# Antibody mutants against a PilZ domain-containing protein

Our target is a PilZ domain-containing protein from Alphaproteobacteria.

Target sequence: MRPCVNFGSNLAYSEIRREGREDVYYRARAFGPDAKQLNFIIVNISPHGLMARCDDAFETGARIRVVLPHAGTVVADVRWALGGRIGCQFERAIDLASYYELISTMVKAK

Starting Fv, with VH and VL each numbered sequentially: VH: EVQLVESGGGLVKPGGSLKLSCTASGFTISNSMMSWVRQTPEKRLEWVAFIITKIDTKYYPDTVKGRFTISRDNAENTLYLQMSSLKSEDTAIYYCARVRRLLPIYWGLGTTLTVSS VL: DIQMTQSPSSLSASLGGRVTITCKASQDIYNRLAWYQHKPGKGPRLLIHYTNKLQPGIPSRFSGSGSGRDYSFSISNLEPEDVATYYCLQVYMSISFGAGTKLELK

Computed backbone of the complex, before any changes:
């Protein structure tokens, strides 16, 4: 599967995946494959993955450790990186019990 | 002590509408996760609505999506379930529950909806 | 979605006895499994979460075990107040209840 950053495919992906992604702005502790701490701002998240602002360069398949509230440290595989953003898929999906607690923390109160 | 009291159940014809209420005491629903769960005549338990009240994020199974709406009044500490386009399959005892980590922990006694011609 | 197959649908047992109820998930649920007791006229009562963690105030004669897709719930030393319908609930990637097991005394 070719990684392709396409704004239309991002929208189409969202429409295909039901109740998937929450828009957030969350600075997370995260560590690259070499265990160096990253400047890592999560901008959307689902039980299956996230998109983050991150200026570090990564190859597809690189493994990042991300510390998430209520879910602990998760391993995320980089699926694409472009323009200071990276898209990652979690190696193991976050269970919904943890995930709803997590988004309750990450999303601002209304 | 945590209490949840459901009300508003009754007999409704197919295609009708009804609004259930659940008044909470002993905790503040605005800081909680809340759910409606129903028990069918066949004694099956089914989740029908879930809200993360703090962020106003709502979830529904496909069986009720578009017909049911969960909402609340924080000042009255009251949860609602607005139901429309009711079907005979919606006949059930409806429970309001306070939820943690997706587990309903505190439940009311339920209110009965009957959808019948 | 994750289907829960609960067995048996009903059972009858003697006071002081032991019963076991099983739930099988259609996929791994990583121990995100709870057990509920439901008596008519009351709301359901959470007994066990995360496979084998008893809720406060629940007697130790209730127990749970399992992993992967296969989970069990047992009541030992049955008492009259244990007459109820019991449900499993998975909360891994969706929310689904087992169909329930009605427990009666002989």
């Amino acid at each position: 599967m070719r990684p392709c950053v396409n704004f239309g495919s991002n929208l189409a992906y969202s429409e295909i995946r039901r109740e998937g992604r929450e828009d957030v702005y969350y600075r997370a502790r995260a560590f690259g494959p070499d265990a160096k701490q990253l400047n890592f701002i999560i901008v959307n998240i689902s039980p299956h993955g996230l998109m983050a602002r991150c200026d570090d360069a990564f190859e597809t398949g690189a493994r990042i450790r991300v510390v998430l509230p209520h879910a602990g440290t998760v391993v995320a595989d980089v699926r694409w990186a472009l323009g200071g953003r990276i898209g990652c898929q979690f190696e193991r999906a976050i269970d919904l019990a943890s995930y709803y607690e997590l988004i309750s923390t990450m999303v601002k109160a209304k | 002590e945590v209490q949840l009291v459901e009300s508003g159940g009754g007999l409704v014809k197919p295609g009708g509408s009804l609004k259930l209420s659940c008044t909470a005491s002993g905790f503040t629903i605005s800081n909680s996760m809340m759910s409606w769960v129903r028990q069918t005549p066949e004694k099956r338990l089914e989740w029908v609505a879930f809200i993360i009240t703090k962020i106003d994020t709502k979830y529904y199974p496909d069986t009720v999506k578009g017909r049911f709406t969960i909402s609340r009044d924080n000042a009255e500490n009251t949860l609602y379930l607005q139901m429309s386009s009711l079907k005979s399959e919606d006949t059930a005892i409806y429970y309001c529950a306070r939820v943690r980590r997706l587990l309903p922990i505190y439940w009311g006694l339920g209110t009965t909806l009957t959808v019948s011609s | 979605d994750i289907q829960m197959t609960q067995s048996p649908s009903s059972l009858s047992a003697s006071l002081g006895g032991r019963v076991t109820i099983t739930c099988k998930a259609s996929q791994d649920i990583y121990n995100r499994l709870a057990w509920y007791q439901h008596k008519p006229g009351k709301g359901p009562r959470l007994l066990i979460h995360y496979t084998n963690k008893l809720q406060p105030g629940i007697p130790s004669r209730f127990s749970g075990s399992g992993s992967g897709r296969d989970y069990s719930f047992s009541i030992s030393n049955l008492e009259p107040e244990d007459v109820a319908t019991y449900y499993c609930l998975q909360v891994y990637m969706s929310i689904s209840f087992g169909a329930g097991t009605k427990l009666e005394l002989k």

Every structure and outcome here is computed, with effects on binding inferred from models of the complex rather than measured.

## The VH loops along the target helix

We begin with VH I52->S and VH Y59->D. In the parent, our best design at any given point, both residues rest against target Y100, and VH I52 also reaches target I103. The mutant holds level in silico, so we keep the parent. The serine finds no stable partner, the aspartate only grazes target Y100, and VH K54 loses its contacts with the target's tail. Meanwhile VH R101 gains salt bridges to target D95 and E101, which may offset those losses.

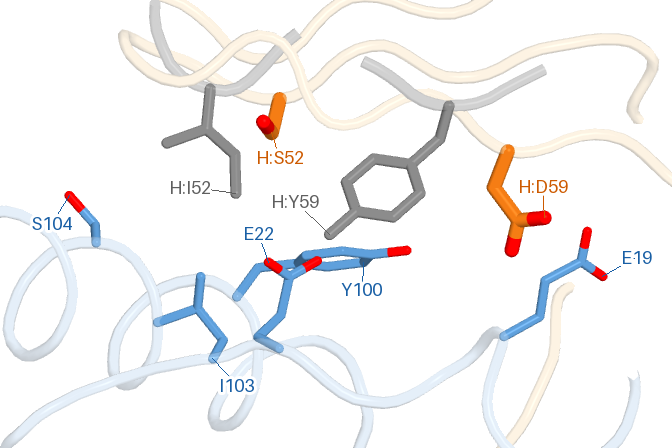
VH I52->S and Y59->D near target E22, Y100 and I103, with old side chains gray, new ones orange and target residues blue. Each close-up shows one of several predicted models, with close polar atoms joined by dashes; the text follows the consensus of the predictions, so the two can differ.

Next come VH F50->W and VH T57->R. The phenylalanine lies against target Y100, while the threonine just brushes target E22. Again the prediction is about even, and we carry neither forward. The tryptophan keeps the aromatic contact, and the arginine forms a salt bridge with target E22. However, it also sits near the positive target K110, and VH K54 loses its hydrogen bond to the target S104 backbone, so gains and costs may cancel.

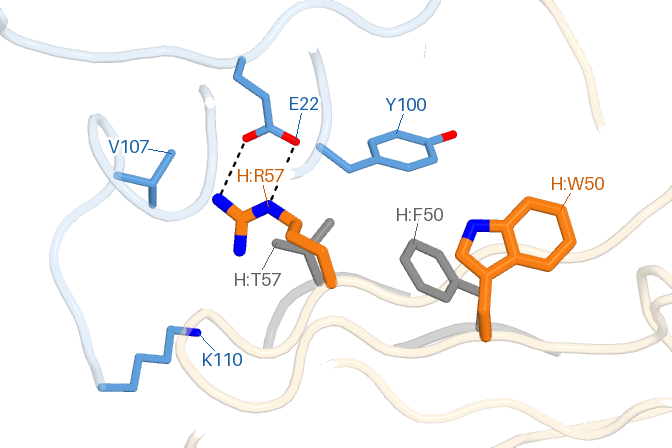
VH F50->W and T57->R with target E22, Y100, V107 and K110.

In CDR-H3 we try VH R100->K, where the arginine makes only marginal contact with target E101. This mutant matches the parent in silico, and the parent stays. The lysine is equally peripheral and keeps the charge, so the target probably sees little difference.

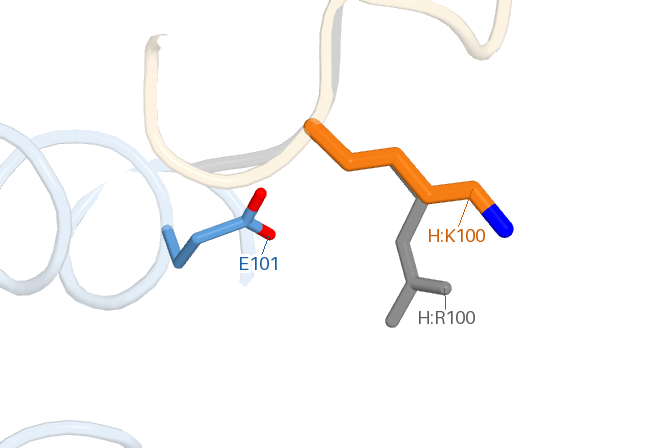
VH R100->K beside target E101, with the old binder laid onto the new pose.

Back in CDR-H2, we pair VH I55->V with VH D56->T. The isoleucine nestles against target I103 and V107, and the aspartate skims target K110. The pair underperforms badly in silico and is dropped. With no reliable pose, we have no new contacts to read. A poorer hydrophobic fit or the loss of a negative charge near the lysine could be responsible.

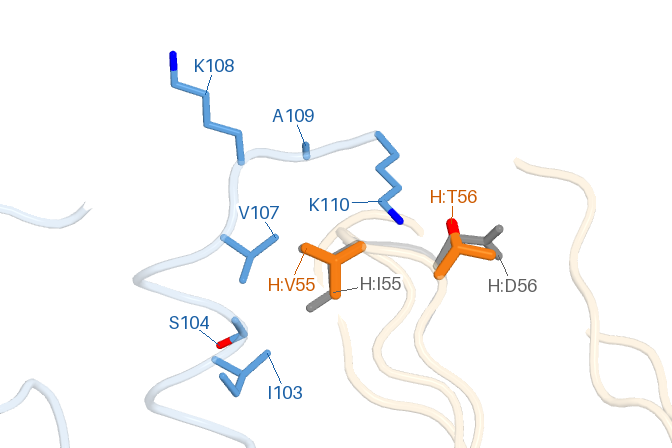
VH I55->V and D56->T by target I103, V107 and K110.

## Where VH and VL meet the target

Now take VH L102->F with VL Y30->H. The leucine contacts target L96, A97 and Y100 at the start of the helix, and the tyrosine leans on target R92. In silico this mutant underperforms by a wide margin, so we discard it. The model cannot place the antibody with confidence. Perhaps a rigid ring fits the leucine's space poorly, although the histidine could also contribute.

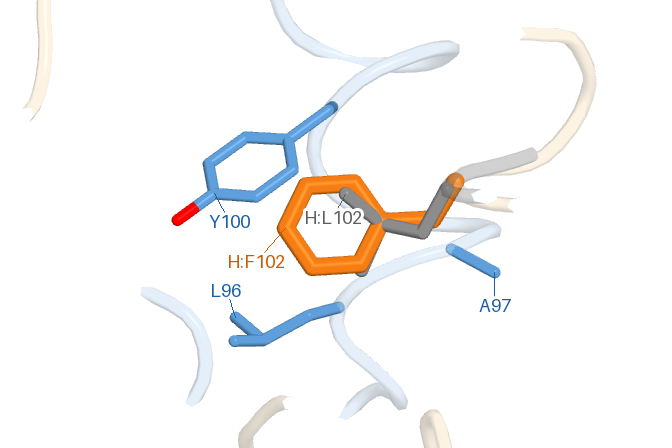
VH L102->F near target L96, A97 and Y100, with the mutant laid onto the parent's pose.

We test VH L102->F again, this time with VL Y92->F. That tyrosine lies against target D95 and shares a backbone hydrogen bond with target L96. The mutant underperforms in silico, and the parent stands. VL F92 keeps both interactions and adds target A93, but the pose shifts, and both VH F102 and VH F50 lose touch with target Y100. Since both underperforming mutants share VH F102, its bulk is a reasonable suspect, though we never see it alone.

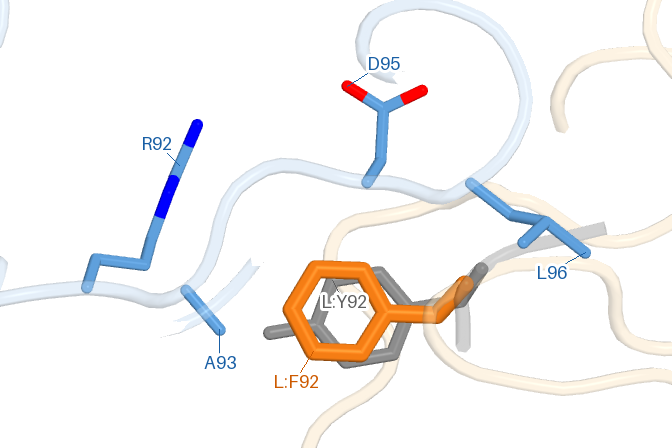
VL Y92->F with target R92, A93, D95 and L96.

Consider VH M33->F by itself. This CDR-H1 methionine touches target Y100 and E101. The mutant outperforms the parent in silico and takes its place. The phenylalanine keeps both contacts and extends to target S104, one turn along the helix. Nearby, VH R101 gives up target E101 for a salt bridge with target D95. We can credit this single mutation, and a plausible explanation is that a broad, rigid ring covers the helix better than a flexible chain.

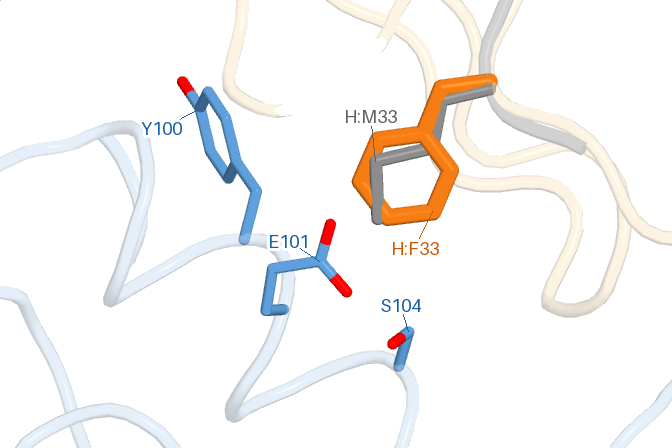
VH M33->F against target Y100, E101 and S104.

With VH F33 in place, we try VL V91->I, where the valine only skims target L96 and A97. We see no real change in silico and leave it out. The added carbon apparently brings no closer packing, and the salt bridge from VH R101 to target D95 disappears without evident cost.

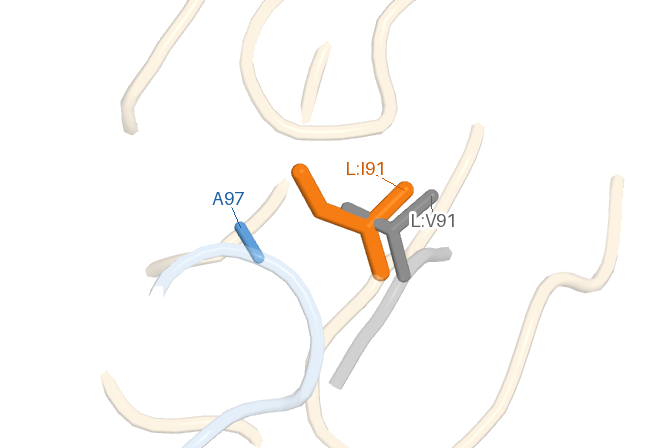
VL V91->I beside target A97.

The next mutant combines VH I55->R and VL S94->R. The isoleucine now contacts target I103, S104 and V107, while the serine hardly reaches target L96. It underperforms severely in silico, and we set it aside. No dependable pose emerges. Both mutations put a long, charged side chain beside hydrophobic target residues, so either could be the cause.

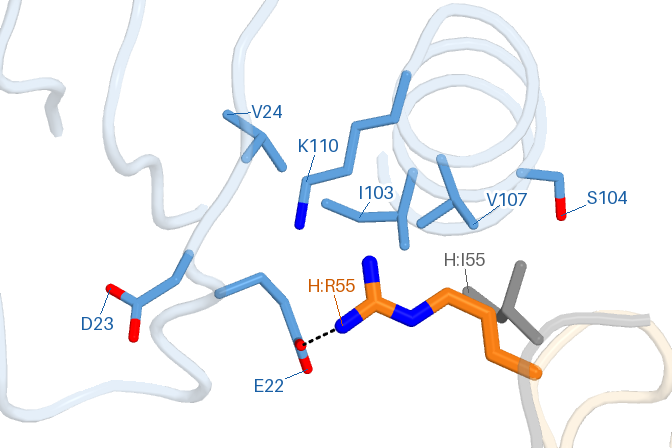
VH I55->R near target I103, S104 and V107.

Within VL, we make Y30->R and M93->L. The tyrosine rests on target R92, and the methionine on target P47 and A93. Together these mutations outperform the parent in silico, and we adopt both. VL L93 keeps only target A93, while VL R30 packs against target R92 despite their like charges. Arginines can stack, and leucine is less flexible than methionine, but the contacts do not explain the gain or tell us which mutation supplies it.

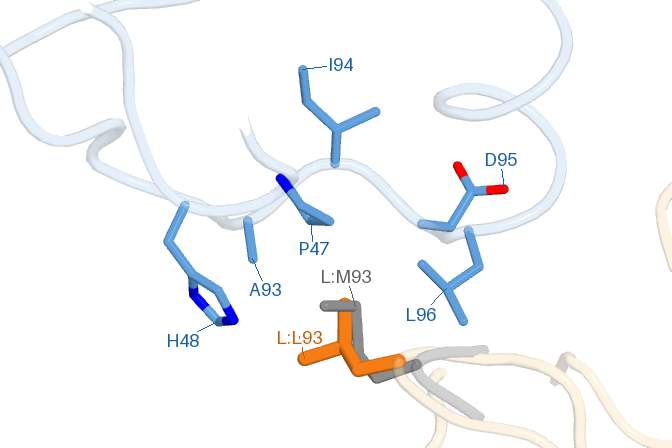
VL M93->L with target P47, H48 and A93.

## The target's tail, E22 loop and surrounding surface

We turn to VH K54->E and VH Y59->R. The lysine hydrogen-bonds to the target S104 backbone, rests on target A109 and pairs backbone to backbone with target K110. The tyrosine touches target Y100 and hydrogen-bonds to target E22. The result is a tie in silico, so the parent remains. VH E54 forms a salt bridge with target K108, and VH R59 forms one with target E22. These seem merely to compensate for the lost backbone bonds and packing.

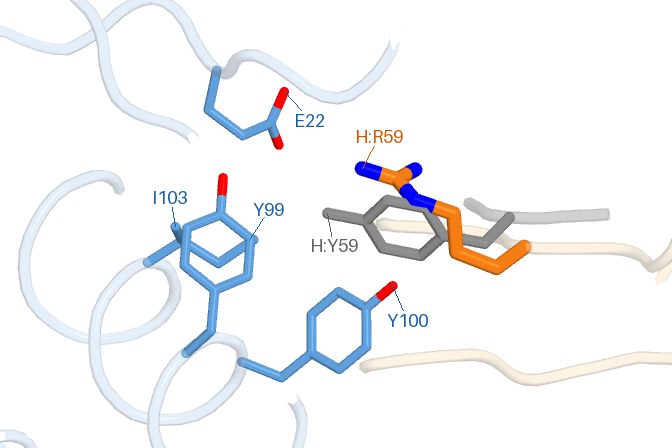
VH Y59->R near target E22 and Y100.

Now we pair VH K54->R with VH T57->R. The lysine has the contacts just described, and the threonine lightly touches target E22 and I103. This mutant outperforms in silico and becomes the parent. VH R54 preserves the lysine's interactions and adds a hydrogen bond to the target V107 backbone. VH R57 forms a salt bridge with target E22, hydrogen-bonds to the target D23 backbone and lies against target V107. Arginine's broad, donor-rich tip probably suits these exposed oxygens. Recall, though, that VH T57->R gave no net gain alongside VH F50->W, so the credit belongs to the pair.

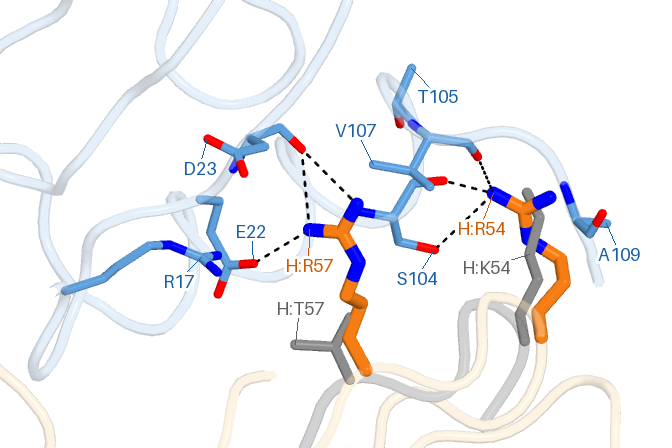
VH K54->R and T57->R with target E22, D23, S104, V107 and A109.

What about VH F33->Y? The phenylalanine spans target Y100, E101 and S104. The mutant keeps pace with the parent in silico, and we retain phenylalanine. The tyrosine holds only target Y100, yet the narrower contact carries no clear penalty. That suggests the ring itself matters more than its reach to target S104.

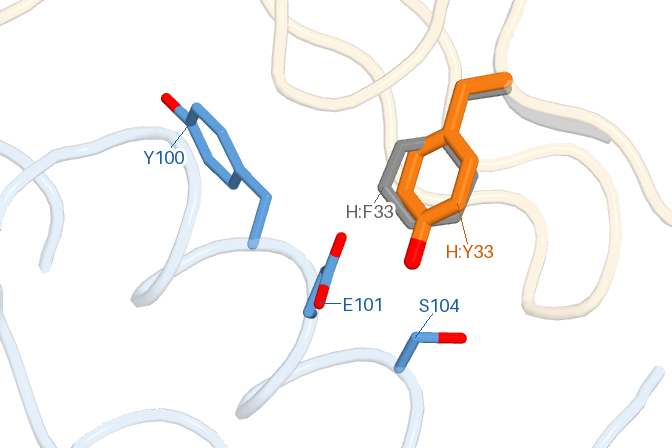
VH F33->Y beside target Y100, E101 and S104.

Here we make VH I55->L and VH R57->S. The isoleucine contacts target I103 and V107, and the arginine links target E22, D23 and V107. The combination underperforms sharply in silico and is not kept. The leucine still meets both hydrophobic partners, but the serine has no lasting contact, and VH R54 loses its backbone bond to target K110. Losing the arginine's network is a likely cause, though leucine's different shape may also matter.

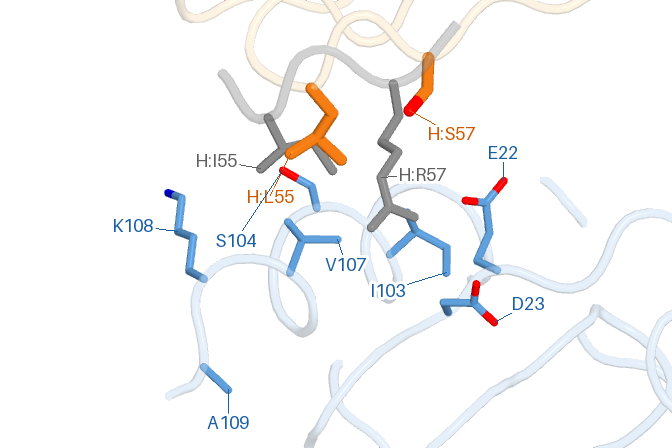
VH I55->L and R57->S near target E22, D23, I103 and V107.

We also test VL I95->V, at a position with no persistent target contact. In silico the mutant is comparable to the parent, which we keep. The valine makes no steady contact either, so trimming this side chain probably leaves the interface undisturbed.

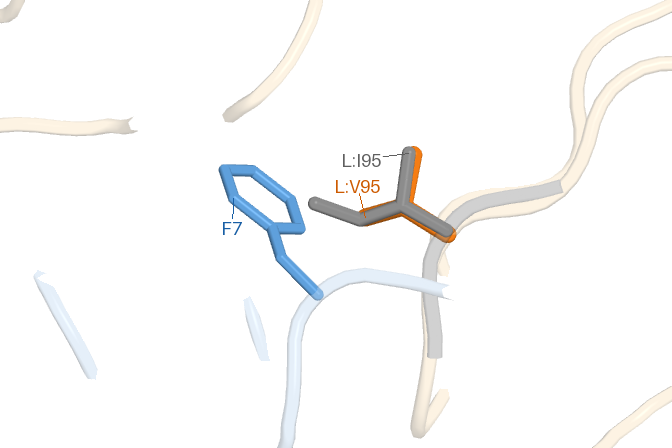
VL I95->V with target F7, the old binder laid onto the new pose.

## What the target asks of a binder

Our best design carries VH M33->F, K54->R and T57->R, together with VL Y30->R and M93->L. It far outperforms the starting Fv in silico, with a confidently predicted interface.

Final sequence: VH: EVQLVESGGGLVKPGGSLKLSCTASGFTISNSFMSWVRQTPEKRLEWVAFIITRIDRKYYPDTVKGRFTISRDNAENTLYLQMSSLKSEDTAIYYCARVRRLLPIYWGLGTTLTVSS VL: DIQMTQSPSSLSASLGGRVTITCKASQDIRNRLAWYQHKPGKGPRLLIHYTNKLQPGIPSRFSGSGSGRDYSFSISNLEPEDVATYYCLQVYLSISFGAGTKLELK

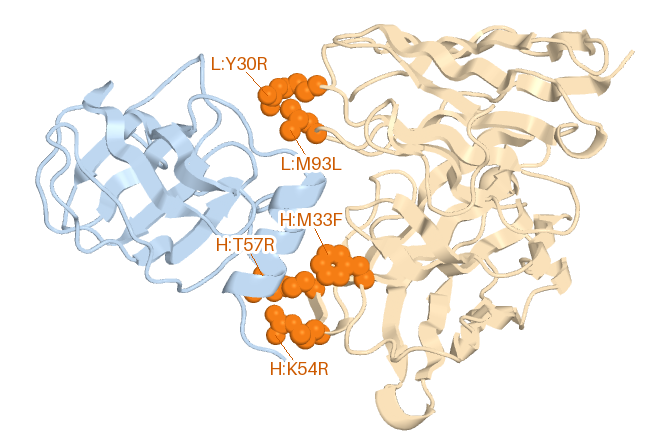
The final complex, with the target pale blue, the binder pale orange and side chains that differ from the start as orange spheres.

The predictions favor hydrophobic cover along the target helix. That means an aromatic ring at VH 33, joined around target Y100 by VH F50, I52 and Y59, with leucine at VH 102 and isoleucine at VH 55.

Around that core, they favor arginines at VH 54 and 57, reaching the target's tail backbone and E22 loop. In the model, VH R101 and VL R32 pair with target D95, and VL Y92 binds the target L96 backbone. VL R30 and L93 are favored together, for reasons that remain unclear.

The models argue against enlarging VH L102, replacing VH I55 or shortening VH R57, although each warning comes from paired mutations. Conservative swaps at the margins offer no predicted gain, and neither do new salt bridges that displace existing packing and backbone bonds.